# Nanobody substitutions against a PemK-like, MazF-like toxin

The target is a PemK-like, MazF-like toxin of a type II toxin-antitoxin system from Halobacteria.

Target sequence: MVVASDPFGNTPRRPYLIISGQDHPFTGQQYIALGITTKEYPAGLSLANTFEAGTLNRESFVSPWAVVSLMDIDIDRAVARLTTEFVDTAVEAMMEYVFA

Starting nanobody, numbered sequentially along the chain: QVKLEESGGGLVQAGGSLRLSCAASERIENLLFSAWFRQAPGAEREFVAVILDVGDGTYYADSVKGRFTISRDNAKVTVYLQMNNLKREDTAVYFCAVLAQDREGGLKGLKVYWGQGTQVTVSS

Predicted complex (target, then binder):
């Protein structure tokens, strides 16, 4: 999980769940990510009890519909790591939402 | 227009293996994901596996982990599903699917492509 800016200028900076590999960014590398919000939407996935390391200050939710592509230059820092089980669940929810 | 065509389905004994292929009629611009879904008779279509264009990250449904492997060729024109240790529960029509982004981020800029499906039947 990282804090990043939207690559198309839809600021402000916000948390994203990286699903395309390592949580640690590399120079020149592209990532695929899911947006994270503090608003509870019907299809949102709660982050409660999902942290292996780090945390967020507020109750937060992954948005399975909020697929974005990030470059390493858009990423400010890593802030947390979630359980593998949750990441798998989030990707599956994304797949079912986007391919519905 | 891009077309996806699955091949490699058929009848196989339990414990056997099959390799499914999904060929795109042309290279897909701004590819995000290539995936496999399946639908058993009387069931809803379910996710099986996905490979991400970036970083070659792969994800699997719990029911197929350790038995199925998704991969693609270097040209990203063909996606494969290697299915090992097949079970009767794996009997379904398998669909190839691709998600691409034809504009900047957001769901309105996403393009979904589906294949017509290939039958896999696992006999005991």
């Amino acid at each position: 999980m990282v804090v990043a800016s939207d690559p198309f200028g839809n600021t402000p900076r916000r948390p994203y769940l990286i699903i395309s590999g390592q949580d640690h960014p590399f120079t020149g590398q592209q990532y695929i990510a899911l947006g994270i919000t503090t608003k509870e939407y019907p299809a949102g996935l709660s982050l409660a009890n999902t942290f292996e390391a780090g945390t967020l200050n507020r109750e937060s939710f992954v948005s399975p519909w909020a697929v974005v592509s990030l470059m390493d230059i858009d990423i400010d820092r890593a802030v947390a790591r979630l359980t593998t089980e949750f990441v798998d669940t989030a990707v599956e929810a994304m797949m079912e939402y986007v391919f519905a | 227009q891009v077309k996806l065509e699955e091949s490699g389905g058929g009848l196989v004994q339990a414990g056997g293996s099959l390799r499914l292929s999904c060929a795109a009629s042309e290279r897909i611009e701004n590819l995000l994901f290539s995936a496999w879904f399946r639908q058993a008779p009387g069931a809803e279509r379910e996710f099986v596996a996905v490979i991400l264009d970036v970083g070659d990250g792969t994800y699997y449904a719990d029911s197929v982990k350790g038995r199925f492997t998704i991969s693609r060729d270097n040209a990203k024109v063909t996606v494969y599903l290697q299915m090992n240790n097949l079970k009767r529960e794996d009997t379904a029509v398998y669909f190839c699917a691709v998600l691409a982004q034809d504009r900047e981020g957001g769901l309105k800029g996403l393009k979904v492509y589906w294949g017509q499906g290939t039958q896999v039947t696992v006999s005991s």

Every structure and binding outcome here comes from computation rather than experiment.

## Round 1: V112K

Should the V112K variant bind the target worse than the starting design?

Result: No, it is predicted to bind better, and it becomes the current lead.

In the binder's CDR3, V112 rests against target F99. Lysine keeps that contact and adds a hydrogen bond to the backbone of target V98. Its amine probably suits this helix end, where backbone carbonyls tend to lack partners. Binder F33 also trades target I32 for M95 and F99.

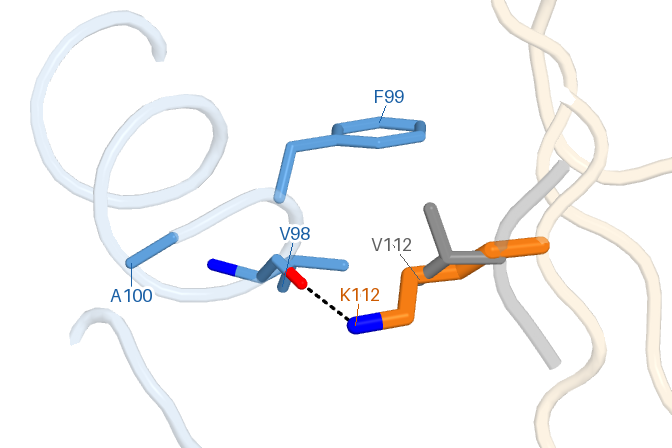
V112K beside target V98, F99 and A100, with the old side chain gray, the new one orange and target residues blue. Dashes in these pictures mark polar contacts in a single prediction; the discussion ignores those that don't recur across predictions.

## Round 2: K112F

Would K112F make a stronger or a weaker candidate?

Result: Weaker, the prediction suggests. K112 stays.

Phenylalanine lies against target V98 and F99, but its ring cannot make lysine's hydrogen bond. With both valine and phenylalanine trailing lysine, a purely nonpolar side chain seems to miss what this site offers.

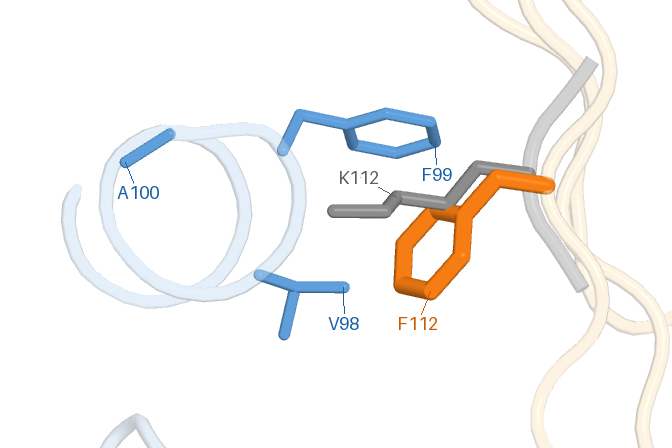
K112F with target V98, F99 and A100.

## Round 3: A97M

How would you describe the impact of A97M on binding?

Result: Most likely negative, as modelled. A97 stays.

This CDR3 alanine sits against target F99. Methionine loses that contact and only grazes target M95, suggesting that the longer chain fits poorly. Binder D62 also comes close to target E92, pairing like charges.

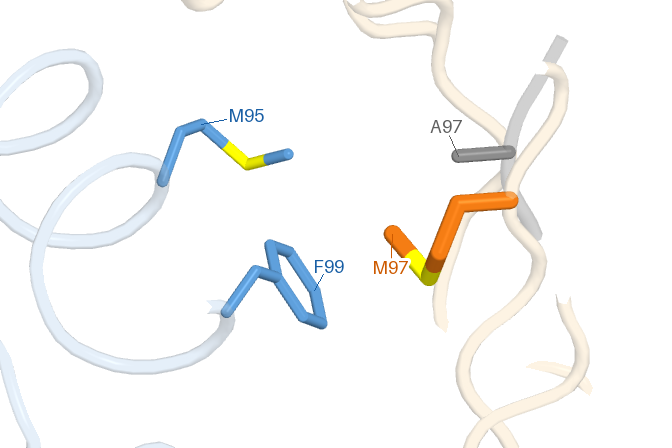
A97M with target M95 and F99.

## Round 4: G105S

Would G105S leave the nanobody binding any differently from the current lead?

Result: No, essentially no differently in the prediction. The lead keeps G105.

This CDR3 glycine only brushes target F8, and serine finds no lasting partner. Little interaction is lost or gained.

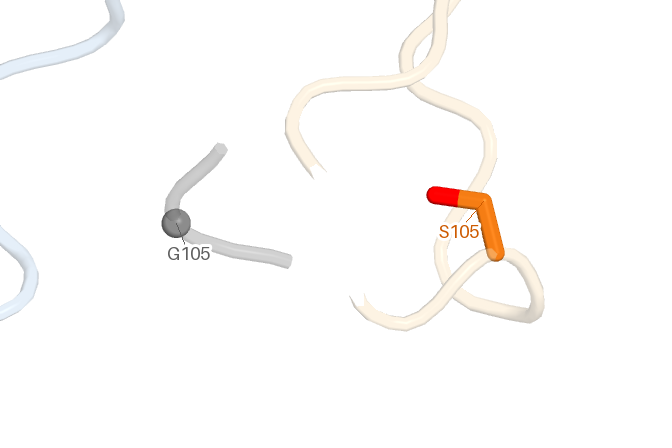
G105S, with the old binder laid onto the new pose and no target residue near enough to draw.

## Round 5: V50I+L107F

Is binding enhanced by V50I+L107F?

Result: No, predicted binding is greatly diminished. Neither substitution is kept.

In CDR2, isoleucine touches target M95 just as valine does. In CDR3, L107 leans on target V68, whereas phenylalanine has no stable hold on the target. That loss may matter, but this pair alone cannot assign the blame.

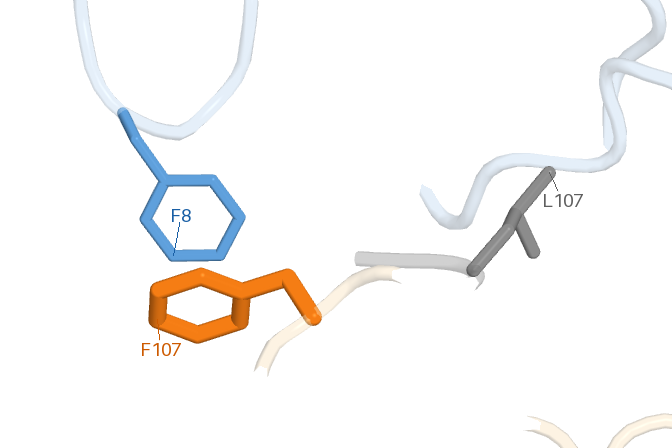
L107F with target F8, the old binder laid onto the new pose.

## Round 6: V50I

Should V50I by itself bind worse than the current lead?

Result: Yes, it is expected to bind worse. V50 stays.

The contact with target M95 persists, while binder V54 replaces binder L32 against target I32. The contacts give no clear cause, though the extra carbon may crowd the site. The milder drop than in round 5 suggests that L107F adds its own cost there.

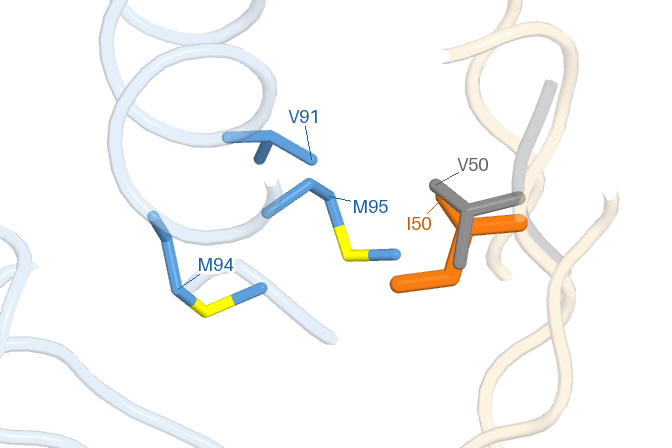
V50I with target V91, M94 and M95.

## Round 7: G57T+D102G

Would G57T+D102G be a stronger or a weaker candidate?

Result: Stronger, by prediction. Both substitutions enter the current lead.

In CDR2, G57 hardly reaches target S20. Threonine settles against it and hydrogen-bonds to the backbone of target G21, a plausible fit for a small polar side chain beside a loop. CDR3 position 102 makes no persistent contact as either residue. Elsewhere, binder V54, Q101 and L107 gain contacts with target I32, F8 and W65, respectively. Neither substitution is tested alone, so the gain belongs to the pair.

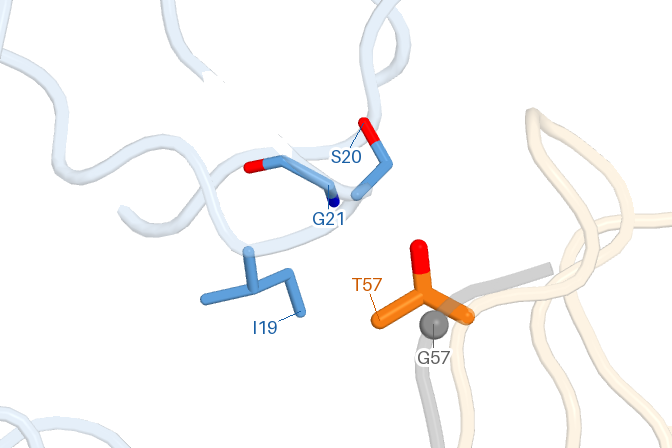
G57T with target I19, S20 and G21.

## Round 8: F33L

What impact does F33L have on binding?

Result: Most likely positive, as computed. L33 joins the current lead.

In CDR1, F33 touches target M94, M95 and F99, and leucine retains M95 and F99. Binder L52 loses target I32, and binder L107 loses target W65 and Y97. These losses do not explain an improvement, but the smaller, more flexible side chain may sit more easily against the helix.

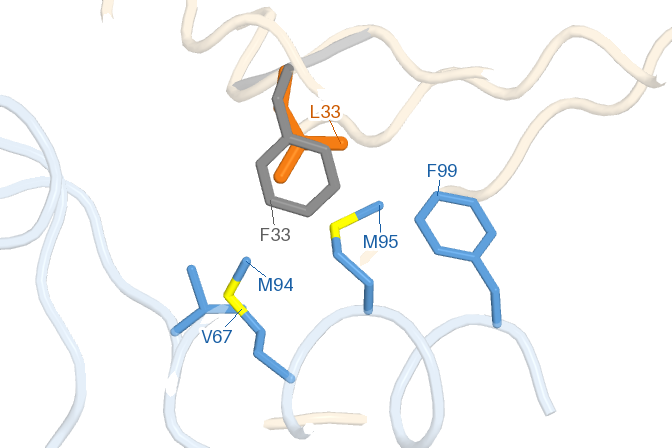
F33L with target V67, M94, M95 and F99.

## Round 9: L32R

Would L32R change how the current lead binds?

Result: Yes, it is predicted to bind more weakly. L32 stays.

Arginine preserves this CDR1 position's contact with target I32 and adds a hydrogen bond to target S69. However, binder V54, Q101 and L110 let go of target I32, F8 and V67, respectively. The new bond apparently does not repay the disturbed packing.

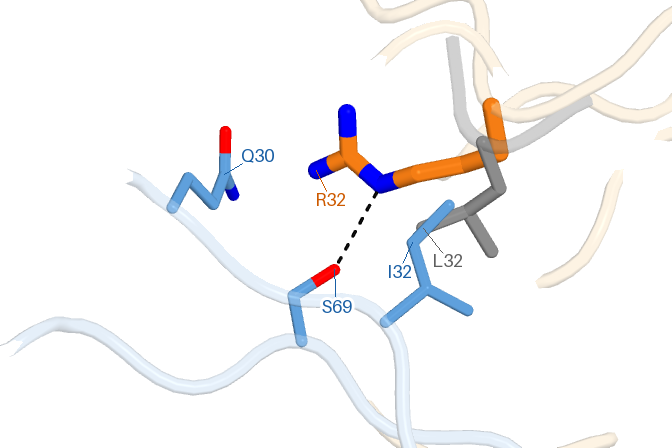
L32R with target Q30, I32 and S69.

## Round 10: V54T+A97L

Does V54T+A97L enhance binding?

Result: No, modelled binding falls sharply. Both substitutions are dropped.

In CDR2, V54 nestles among target S20, Q30 and I32. Threonine hydrogen-bonds to S20 and the Q30 backbone but gives up I32. Leucine at binder 97 loses target F99, as do binder L33 and L99, although binder R45 gains it. Binder D62 again approaches target E92. The echo of A97M suggests that bulk at 97 is unwelcome, though the two substitutions are not separated.

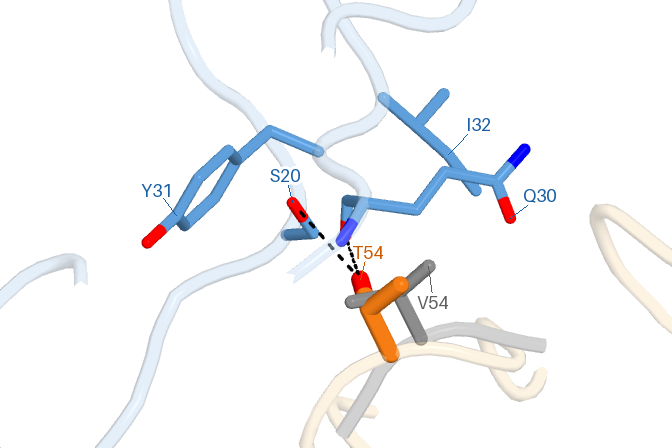
V54T with target S20, Q30, Y31 and I32.

## Round 11: E104D

Should E104D bind worse than the current lead?

Result: No, it is predicted to bind about the same. E104 stays.

Either acidic side chain at this CDR3 position merely skims target F8. A backbone hydrogen bond between binder F47 and target E96 disappears without evident cost.

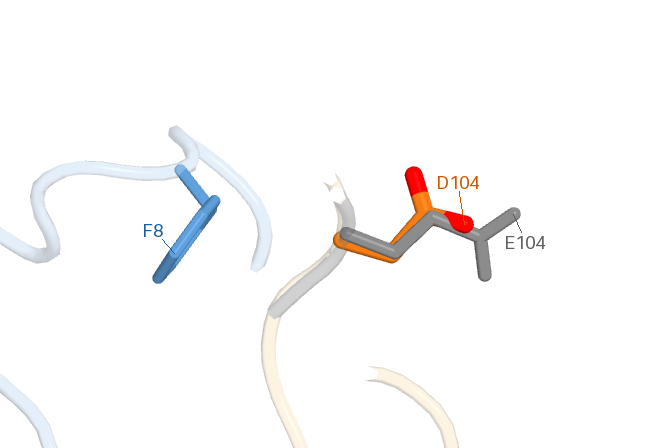
E104D with target F8.

## Round 12: L52G

Would L52G give a stronger or a weaker candidate?

Result: Far weaker, according to the prediction. L52 stays.

This CDR2 leucine covers target I19 and S20, which glycine cannot reach without a side chain. Binder V54 also loses target S20 and I32, and binder Y59 loses target D88. Leucine seems both to supply a nonpolar contact and to brace its neighbours.

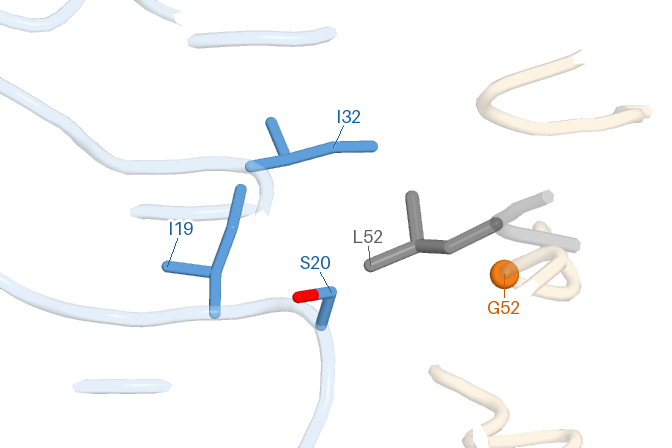
L52G with target I19, S20 and I32.

## Round 13: G102A+L110V

How would you describe the effect of G102A+L110V?

Result: Most likely negative for predicted binding. Neither is carried forward.

Both positions lie in CDR3. G102 only brushes target F8, and alanine has no lasting contact. L110 spans target V67 and V98, whereas the shorter valine scarcely reaches V67. Lost nonpolar contact is a plausible cause, but G102A may contribute.

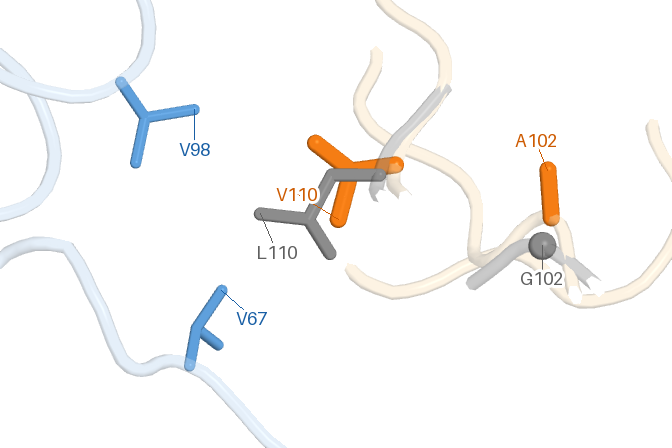
L110V and G102A with target V67 and V98.

## Round 14: L52G+G105N

Would L52G+G105N bind any differently from the current lead?

Result: Yes, more weakly in the model. The lead is unchanged.

Glycine at binder 52 again abandons target I19 and S20. Where G105 only skims target F8 and N10, asparagine meets P7, F8 and S69 and hydrogen-bonds to the S69 backbone. The pose shifts, and binder L33 loses target M95 and F99. The drop is smaller than with L52G alone, so G105N appears to compensate partly, though it is untested with L52 intact.

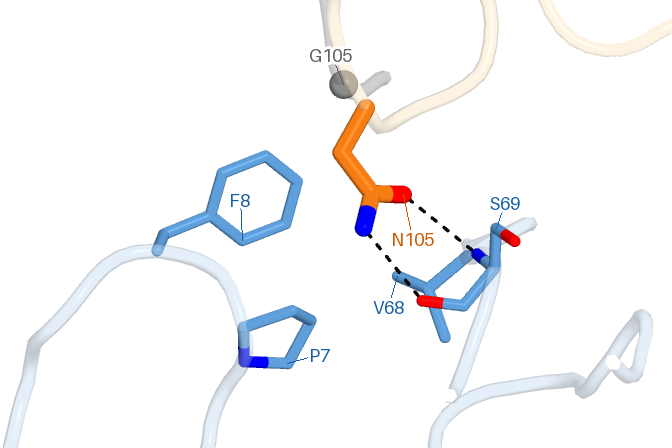
G105N with target P7, F8, V68 and S69, the old binder laid onto the new pose.

## Round 15: E104F

Is binding enhanced by E104F?

Result: No, predicted binding is essentially unaltered. E104 stays.

Like glutamate and aspartate, phenylalanine only grazes target F8, though binder L107 regains target Y97. Position 104 seems too peripheral for its chemistry to matter much.

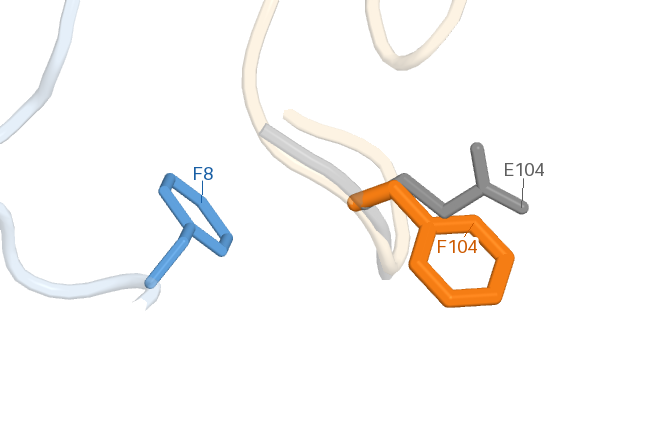
E104F with target F8.

## Round 16: V54A+L110A

Should V54A+L110A bind worse than the current lead?

Result: Yes, it is computed to bind worse. Neither substitution is kept.

Alanine at binder 54 keeps target I32 and gains Y31, but loses S20 and Q30. Alanine at binder 110 leaves target V67 and V98, and binder Q101 loses target F8. Either shortened side chain could account for the decline.

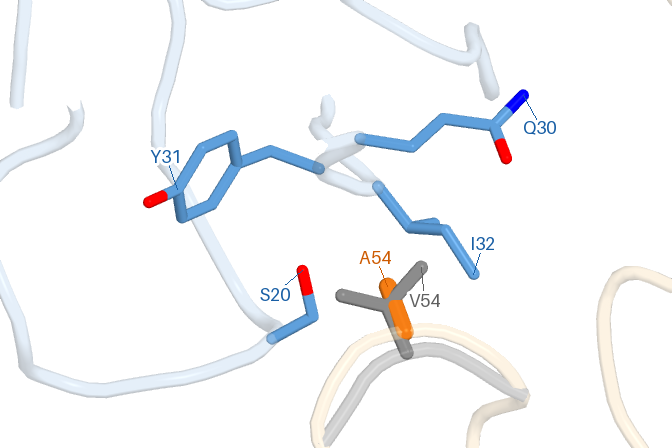
V54A with target S20, Q30, Y31 and I32.

## Round 17: V54Y

Would V54Y be a stronger or a weaker candidate?

Result: Neither; it seems equivalent in the prediction. V54 stays.

Tyrosine holds target Q30 and I32 and exchanges S20 for Y31, so there appears to be room for a ring. Binder L110 loses target V67 and V98 without a net penalty, which cautions against blaming position 110 alone in rounds 13 and 16.

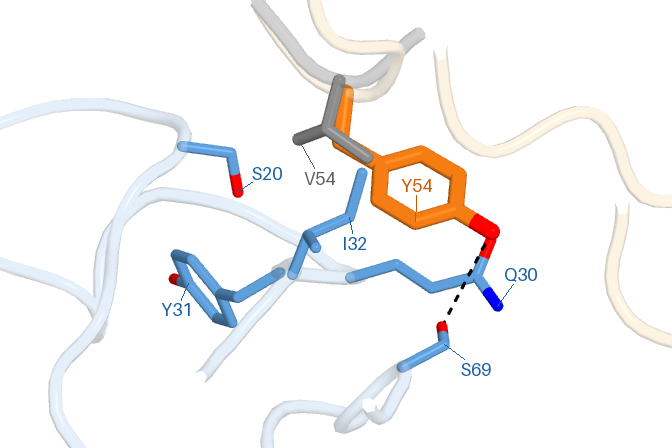
V54Y with target S20, Q30, Y31, I32 and S69.

## The final design

The best design overall is the round 8 lead, F33L+G57T+D102G+V112K. It is predicted to bind far better than the starting nanobody, with a confidently modelled interface.

Final sequence: QVKLEESGGGLVQAGGSLRLSCAASERIENLLLSAWFRQAPGAEREFVAVILDVGDTTYYADSVKGRFTISRDNAKVTVYLQMNNLKREDTAVYFCAVLAQGREGGLKGLKKYWGQGTQVTVSS

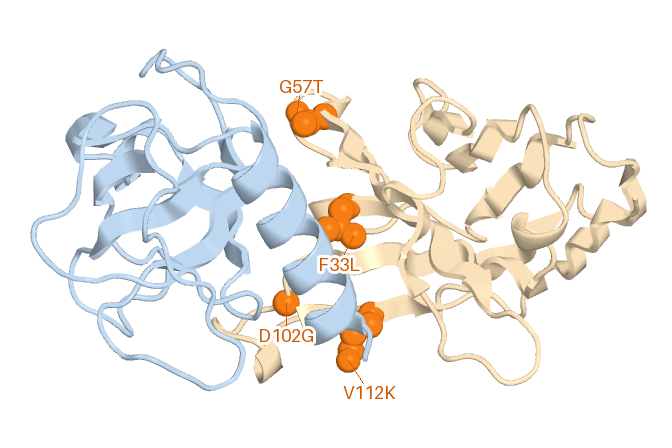
The whole final complex, with the target pale blue, the binder pale orange and side chains that differ from the start as orange spheres.

## What this target wants from a binder

The predictions favor a close nonpolar fit around M95, V98 and F99 in the target's last helix. Binder L33, F37, F47, V50, A97, L99, L110 and W114 supply it. Size matters here: leucine is preferred to phenylalanine at 33, valine to isoleucine at 50, and alanine to methionine at 97. At the helix end, lysine at binder 112 is favored, probably because it can both touch target F99 and donate a hydrogen bond to the V98 backbone.

Around target I19, S20 and I32, the predictions favor leucine at binder 52 and 32, with valine or tyrosine at 54. Binder T57, favored together with G102, hydrogen-bonds to the target's loop backbone, at S20 in the final model. Binder Y59 bonds to the backbone of target I19 and lies along V87, D88 and V91, while binder K65 forms a salt bridge with target D88. Neither Y59 nor K65 is varied.

The predictions argue against removing the side chain at binder 52, enlarging 50 or 97, or gaining a hydrogen bond at the expense of nearby packing. Phenylalanine at 107 looks unfavorable, and shortening 110 is suspect but never isolated. Aspartate or phenylalanine at 104 and serine at 105 make little predicted difference.